Side-chain changes in an antibody Fv against a GIY-YIG nuclease family protein

The target was a bacterial GIY-YIG nuclease family protein.

Target sequence: MFYVYVIYSKKFDKIYIGQTMDLEIRLEEHNDGLSNYTKKFIPWELVYSEKADTRSDALRREKQLKSSRGRSFIWNDIIGKDKY

Starting Fv, numbered sequentially along each chain: VH: QVQLQQSGTELVMPGASVKMSCKASGYTFTDFYMHWVKQRPGQGLEWIGSIDPANGKTSHNEKFKGKATLTVDESSSTAYMQLSSLTSEDSAVYFCSRGLGNSGISKYWGQGTSVTVSS VL: DIVLTQSPAILSVSPGERVSFSCRASQNVSLELHWYQQRTNESPRLIIKYITYSASGIPSRFSGSGSGTDFTLSINSVESEDIADYYCQQAESSPLTFGGGTKLELK

A model of the two together, with the target as the first chain:
Amino acid sequence: MFYVYVIYSKKFDKIYIGQTMDLEIRLEEHNDGLSNYTKKFIPWELVYSEKADTRSDALRREKQLKSSRGRSFIWNDIIGKDKY
Amino acid sequence: QVQLQQSGTELVMPGASVKMSCKASGYTFTDFYMHWVKQRPGQGLEWIGSIDPANGKTSHNEKFKGKATLTVDESSSTAYMQLSSLTSEDSAVYFCSRGLGNSGISKYWGQGTSVTVSS
Amino acid sequence: DIVLTQSPAILSVSPGERVSFSCRASQNVSLELHWYQQRTNESPRLIIKYITYSASGIPSRFSGSGSGTDFTLSINSVESEDIADYYCQQAESSPLTFGGGTKLELK
């Protein structure tokens, strides 16, 4: 089972989009400073997740969420801020 | 603004079928899962199933396999649920809800369709 | 199926009081625990997602907490508009399941 997820740092107003096989462990790793980009913006909260049956599907969905349209969905619908 | 408008109240005979609709507006219909939820009078919420409008793929609570059939009409941005072989156990309010993306979370809800199965 | 057990079935409080709603899962639901409010004759409304994250437009008096199998929804100062049924929901495992609900009423 693969998860495509979005985490949000309220303190820094930052999002991060990724995929993992274990959502709890991955969130803990981010908040423990074990990832280069995300350690700069601790703490993180999970704000979205979806399941994908294969790694290929998870990577495709991650890419779609990282697009302009995907980021608009994240900011406007998931987080509820009016961003460009 | 996201809106889900459900079809009106149904009073039906046991053994009949009913097909209800959920018309979506204010968003791209194919981008979001649609969930269906049952609520019997004075009782809690029970998930029936979900449909991906982009491809018509469904998932069902096993309790409702054979009872509920979920479809979509992309051209009218409308989701449908058909209930078959109705019994008094099927008397309830039925909600459609738009998912938060492809998650199992229900963010926007229709107003509900009441179904009463008379004896 | 993951069973969500909510307790108590009914909470009777006076305005201004703090209340807590309990939800216990029959197995670990990861972070996939969400809360809904349903006022009489209305559709449900999402209030908390992923245990602690408040939905857009939800008053700050609502908060969520918990981990593993034990989860809590809290209202730190109940208002008359908060009179409703409250449901927890898990989305970790199919079928999606809801708790049996807790009714909040005024004394």
């Amino acid at each position: 089972m693969f998860y495509v997820y979005v985490i949000y740092s309220k303190k820094f107003d930052k999002i991060y989009i990724g995929q993992t096989m274990d959502l709890e462990i991955r969130l803990e790793e981010h908040n423990d400073g074990l990832s280069n980009y995300t350690k700069k913006f601790i703490p993180w909260e999970l704000v979205y997740s979806e399941k994908a049956d294969t790694r290929s599907d998870a990577l495709r969905r991650e890419k779609q969420l990282k697009s302009s349209r995907g980021r608009s969905f994240i900011w406007n619908d998931i987080i509820g801020k009016d961003k460009y | 603004q996201v809106q889900l408008q459900q079809s009106g109240t149904e009073l039906v005979m046991p053994g009949a079928s009913v097909k209800m609709s959920c018309k979506a507006s204010g968003y791209t219909f194919t981008d979001f899962y649609m969930h269906w939820v049952k609520q019997r009078p004075g009782q809690g919420l029970e998930w029936i199933g979900s449909i991906d409008p982009a491809n018509g793929k469904t998932s069902h609570n096993e309790k409702f396999k054979g009872k509920a059939t979920l479809t979509v009409d992309e051209s009218s941005s409308t989701a449908y649920m058909q209930l078959s072989s109705l019994t008094s156990e099927d008397s309830a309010v039925y909600f459609c809800s738009r998912g938060l993306g492809n998650s199992g979370i229900s963010k926007y809800w229709g107003q509900g369709t009441s179904v009463t199965v008379s004896s | 199926d993951i069973v969500l057990t909510q307790s108590p079935a009914i909470l009777s409080v006076s305005p201004g009081e703090r209340v807590s709603f309990s939800c216990r899962a029959s197995q670990n639901v990861s972070l996939e625990l969400h809360w809904y409010q349903q006022r009489t004759n209305e559709s449900p409304r999402l209030i908390i997602k992923y245990i602690t994250y408040s939905a857009s437009g939800i008053p700050s008096r609502f908060s969520g907490s918990g981990s593993g199998t034990d989860f809590t929804l809290s209202i730190n100062s109940v208002e008359s508009e908060d009179i409703a049924d409250y449901y927890c929901q898990q989305a970790e495992s199919s079928p999606l399941t809801f708790g049996g609900g807790t009714k909040l009423e005024l004394k």

All structures and effects on binding described here were computed, and none was tested by experiment.

The heavy Asn102Gly form of the binder was predicted to grip the target less tightly than the starting design, which remained the baseline. In CDR-H3, Asn102 had made a backbone hydrogen bond to target Tyr48 and rested against target Glu50. Glycine kept the bond but lost the packing, suggesting that a side chain was useful here. Heavy Thr28 also lost its hydrogen bond to target Arg69.

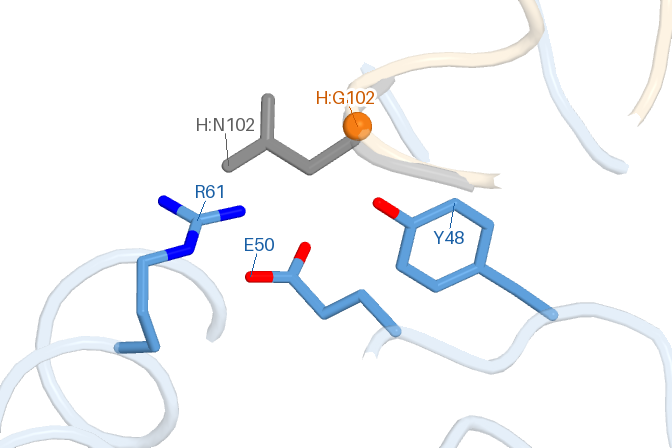
Heavy Asn102Gly, with the old side chain in gray, the new residue in orange, and target Tyr48, Glu50 and Arg61 in blue. The close-ups each come from a single predicted structure, whose polar contacts are dashed; the description keeps to bonds found in a majority of the models.

Heavy Phe32Lys with heavy Leu100Thr, set against the baseline, gave far weaker predicted binding. Phe32 in CDR-H1 had lain against target Phe73, and Leu100 in CDR-H3 against target Tyr48, Asp77 and Ile78. The mutant could not be placed reliably on the target. Polar side chains probably suited this largely hydrophobic patch poorly, though neither change could be blamed alone.

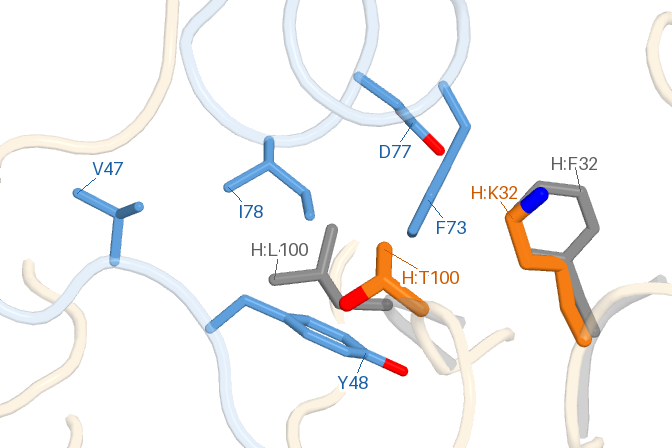
Heavy Phe32Lys and Leu100Thr laid onto the baseline pose, near target Tyr48, Phe73, Asp77 and Ile78.

It seemed that light Tyr50Asn left predicted affinity much lower. This CDR-L2 tyrosine had stretched along target strand residues Leu46, Val47 and Tyr48 and hydrogen-bonded to the backbone and side chain of target Ser49. Asparagine reached only Leu46. Its small amide apparently could not replace a ring that both covered the strand and carried a hydroxyl.

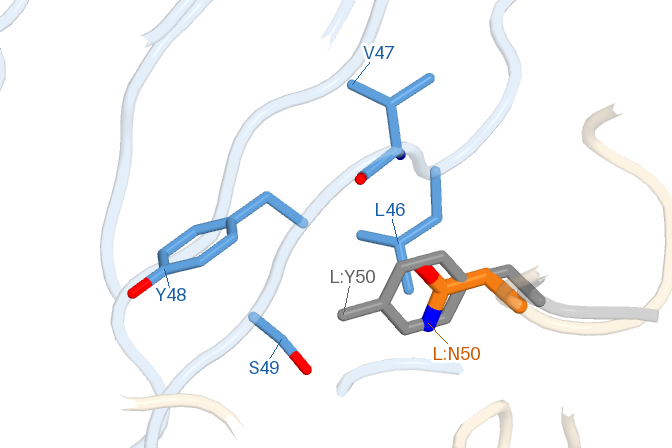
Light Tyr50Asn beside target Leu46, Val47, Tyr48 and Ser49.

The form carrying light Tyr50Asp and light Tyr53Asp was expected to grip far less tightly. Tyr53, also in CDR-L2, had covered target Tyr8, Glu45 and Val47, next to the stretch held by Tyr50. No trustworthy complex emerged. Together, the changes probably removed too much aromatic surface while bringing negative charge near target Glu45.

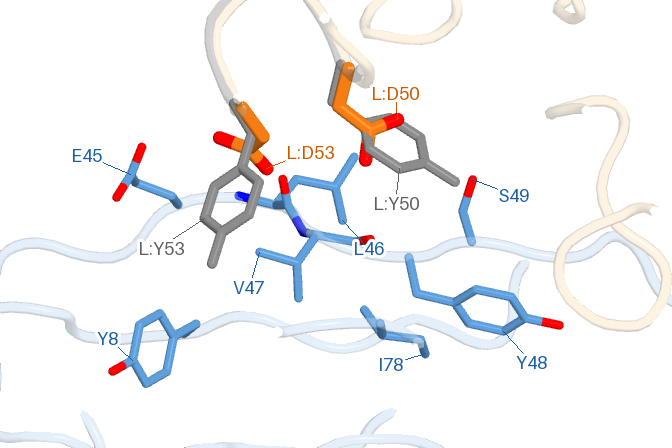
Light Tyr50Asp and Tyr53Asp laid onto the baseline pose, with target Tyr8, Glu45 through Ser49, and Ile78.

Heavy Asn102Asp versus the baseline came out far weaker in predicted binding. Its placement was too uncertain for new contacts to be read. Aspartate is almost the same shape as asparagine, so charge was the likely cause: the original side chain had lain against target Glu50, which would repel another carboxylate.

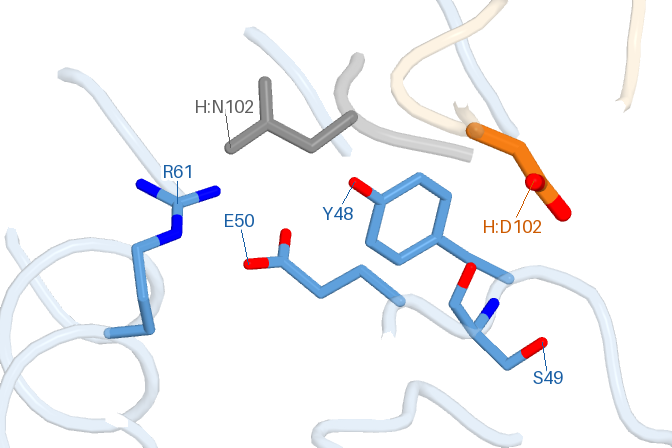
Heavy Asn102Asp laid onto the baseline pose, near target Tyr48, Ser49, Glu50 and Arg61.

Heavy Arg98His with light Lys49Asp appeared to leave computed affinity much lower. Arg98 in CDR-H3 had formed a salt bridge with target Asp77, and the framework residue Lys49 had hydrogen-bonded to the backbone of target Val47 and Ile78. The mutant had no dependable binding geometry. Histidine is short and mostly neutral, and aspartate cannot donate to backbone carbonyls, so either change could have contributed.

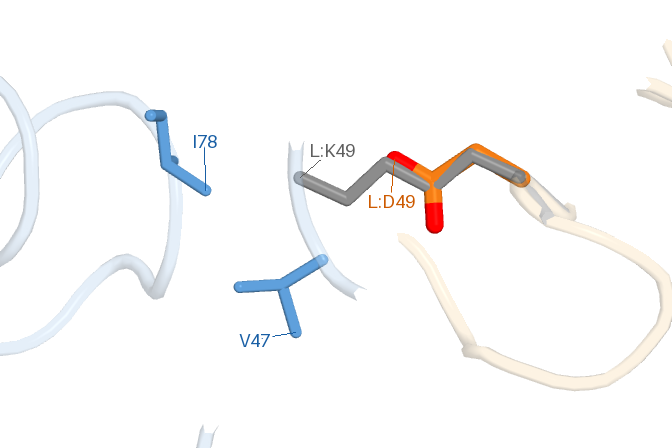
Light Lys49Asp laid onto the baseline pose, with target Val47 and Ile78.

The light Ala91Asp form was predicted to grip more tightly, and it became the baseline for the mutants that followed. Ala91 in CDR-L3 had only grazed target Lys51, whereas Asp91 made a backbone hydrogen bond to it. Meanwhile, light Glu92 lost its own backbone bond to that lysine, and light Tyr50 its bond to the side chain of target Ser49. This exchange did not clearly explain the gain. Negative charge near the lysine may have helped, although Asp91 formed no salt bridge.

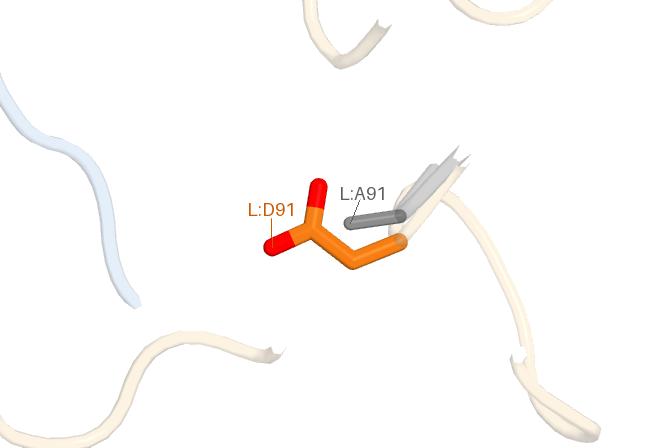
Light Ala91Asp, with no target residue close enough to be drawn.

Against this new baseline, heavy Ser103Leu gave far weaker modeled binding. The CDR-H3 serine had just brushed target Tyr48 and Ser49. Leucine packed against target Lys51, and the light chain gained polar contacts, but heavy Asn102 let go of target Tyr48 and Glu50, and heavy Leu100 of target Asp77. The added bulk probably shifted the loop, costing more than the new contacts returned.

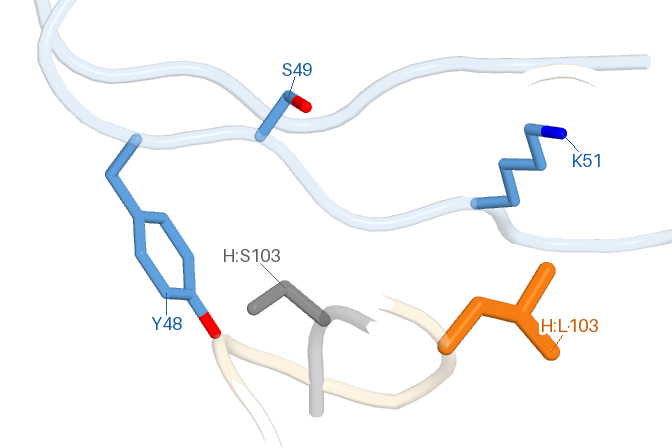
Heavy Ser103Leu among target Tyr48, Ser49 and Lys51.

It seemed that heavy Asn102Pro with light Ser56Gly left predicted affinity much lower. Proline still touched target Glu50 but lost the backbone bond to target Tyr48, plausibly because it lacks an amide hydrogen and constrains the loop. In CDR-L2, glycine gave up a faint contact with target Gly80. The salt bridge from heavy Lys107 to target Asp77 also disappeared. Proline was the likelier cause, but it was not tested alone.

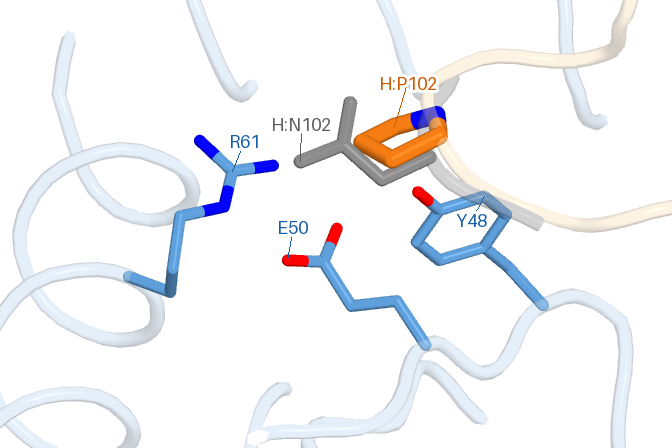
Heavy Asn102Pro beside target Tyr48, Glu50 and Arg61.

The heavy Arg98Phe form was computed to hold the target far less tightly. Phenylalanine made no lasting contact in place of the arginine's salt bridge to target Asp77, and heavy Lys107 lost its bridge to the same residue. A new bridge from light Glu32 to target Lys51 did not compensate, which suggested that charge pairing at Asp77 was especially valuable.

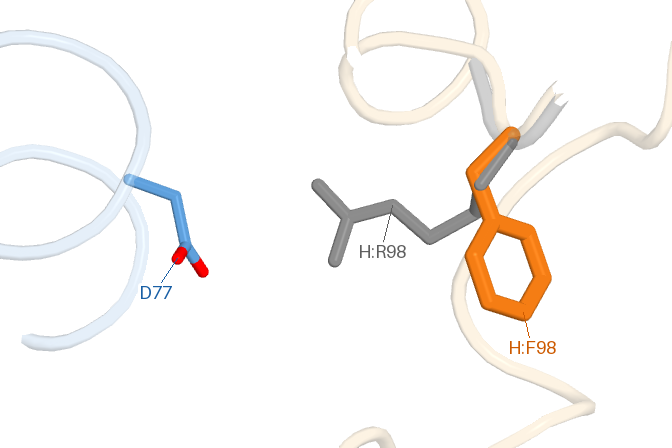
Heavy Arg98Phe with target Asp77.

Light Ala55Glu, compared with the baseline, was far weaker in predicted binding. This CDR-L2 alanine had no persistent contact with the target, and the mutant gave no reliable complex, so contacts did not explain the result. A larger, charged side chain may have disturbed the surrounding antibody structure.

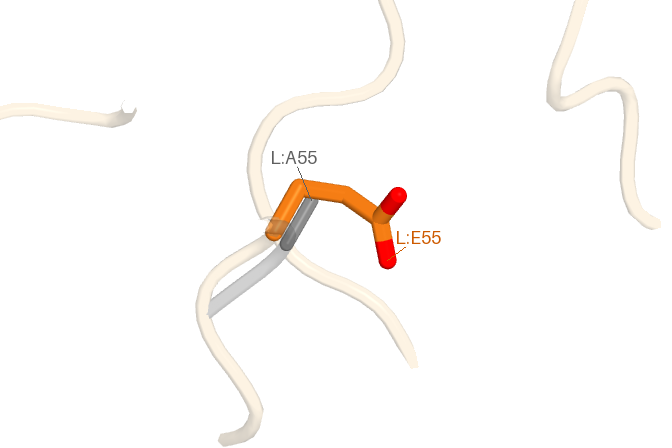
Light Ala55Glu laid onto the baseline pose, with no target residue near enough to be drawn.

Heavy Gly99Ala with heavy Asn102Leu appeared to leave predicted affinity about where it was, and the pair was not adopted. Leu102 preserved the backbone bond to target Tyr48 and the packing against target Glu50, and also reached target Arg61. Position 99 in CDR-H3 made no steady contact before or after. Either the extra packing was worth little or the alanine offset it.

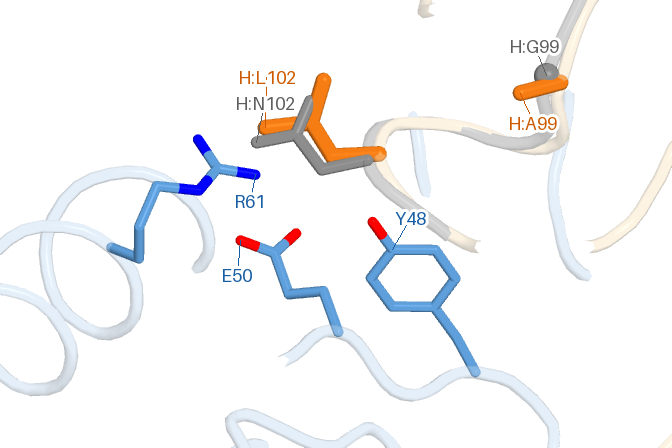
Heavy Gly99Ala and Asn102Leu with target Tyr48, Glu50 and Arg61.

The light Glu32Met form was predicted to grip less tightly. In CDR-L1, the glutamate's hydrogen bond to target Ser49 gave way to methionine packing against target Tyr3, Leu23 and Ser49, and light Asp91 lost its backbone bond to target Lys51, although light Glu92 regained one. A polar partner for Ser49, or negative charge near Lys51, apparently mattered more than broader contact.

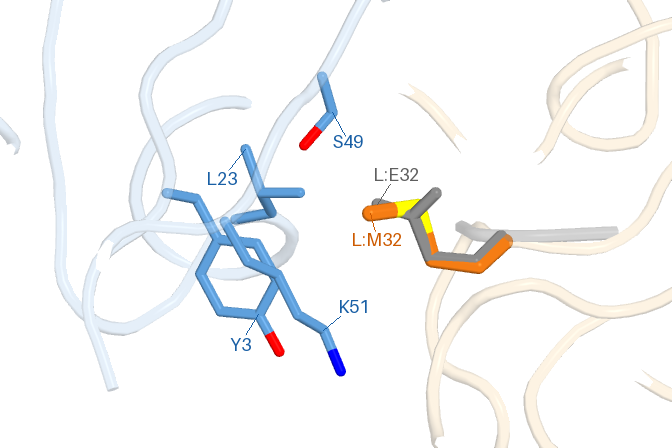
Light Glu32Met among target Tyr3, Leu23, Ser49 and Lys51.

Heavy Ser103Gly versus the baseline gave far weaker computed binding. Glycine skimmed target Tyr48 and Ser49 much as serine had, along with Glu50, so local contacts explained little, but heavy Lys107 lost its salt bridge to target Asp77. Since leucine had also fared badly here, serine may have helped to set the shape of CDR-H3.

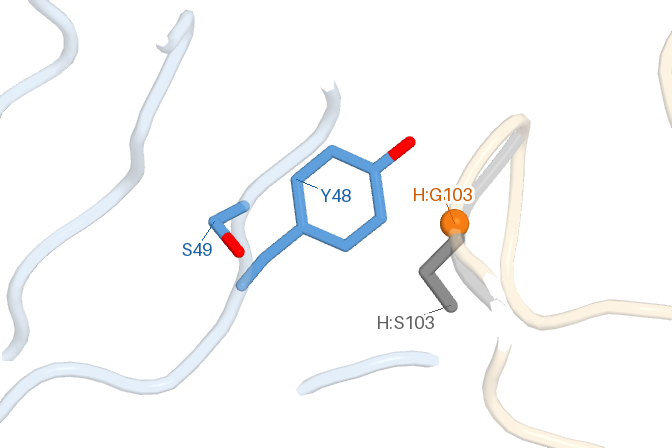
Heavy Ser103Gly beside target Tyr48 and Ser49.

It seemed that heavy Asn102Leu with heavy Ile105Val left predicted affinity higher, and both changes were kept. Leucine again added target Arg61 to the asparagine's contacts with Tyr48 and Glu50, while heavy Leu100 slipped off target Asp77. Neither isoleucine nor valine at CDR-H3 position 105 steadily engaged the target. Because the same leucine had brought no gain alongside Gly99Ala, the accompanying change probably mattered, perhaps through packing within the loop, and neither change could take sole credit.

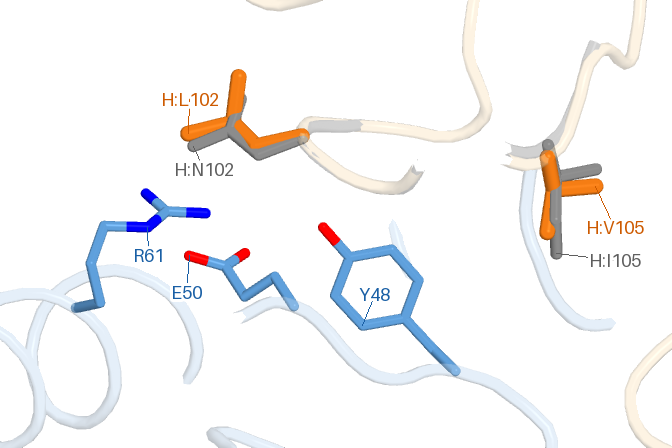
Heavy Asn102Leu and Ile105Val with target Tyr48, Glu50 and Arg61.

The best design overall carried light Ala91Asp, heavy Asn102Leu and heavy Ile105Val. It was predicted to bind more strongly than the starting design, with a confidently modeled interface.

Final sequence: VH: QVQLQQSGTELVMPGASVKMSCKASGYTFTDFYMHWVKQRPGQGLEWIGSIDPANGKTSHNEKFKGKATLTVDESSSTAYMQLSSLTSEDSAVYFCSRGLGLSGVSKYWGQGTSVTVSS VL: DIVLTQSPAILSVSPGERVSFSCRASQNVSLELHWYQQRTNESPRLIIKYITYSASGIPSRFSGSGSGTDFTLSINSVESEDIADYYCQQDESSPLTFGGGTKLELK

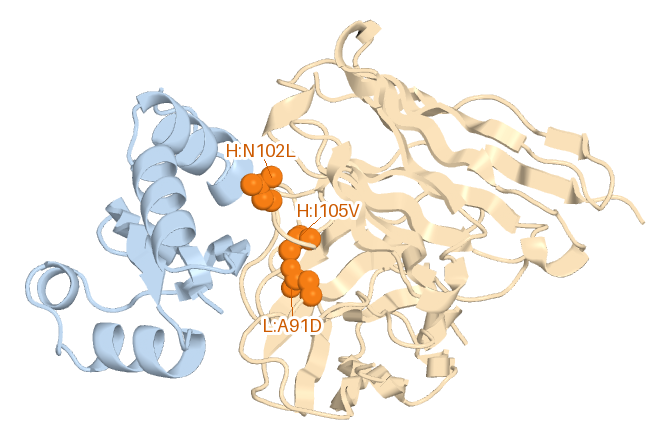
The whole final complex, with the target in pale blue, the binder in pale orange, and side chains that differ from the start as orange spheres.

Taken together, the predictions favored a binder that covered the target strand from Glu45 to Lys51 and held the helical region around Asp77. Along the strand, they favored tyrosine at light 50 and probably light 53, hydrogen bonds from light Lys49 and Glu32, and aspartate at light 91 near target Lys51. Heavy 102 did best with an uncharged side chain that lay against target Glu50 while preserving the backbone bond to target Tyr48, particularly leucine accompanied by heavy Val105. At the helical region, they favored positive heavy Arg98 and Lys107 facing target Asp77, with hydrophobic heavy Phe32 and Leu100 against target Phe73 and Ile78. The case for light 49 and 53 and heavy 32 and 100 rested on paired changes, and that for heavy 107 on contacts alone.

The predictions argued against replacing those aromatic and hydrophobic side chains with polar ones, removing the positive charge at heavy 98, or trading light Glu32 for methionine. They also disfavored acids at heavy 102 and light 55, glycine and probably proline at heavy 102, and either a bulky side chain or none in place of heavy Ser103.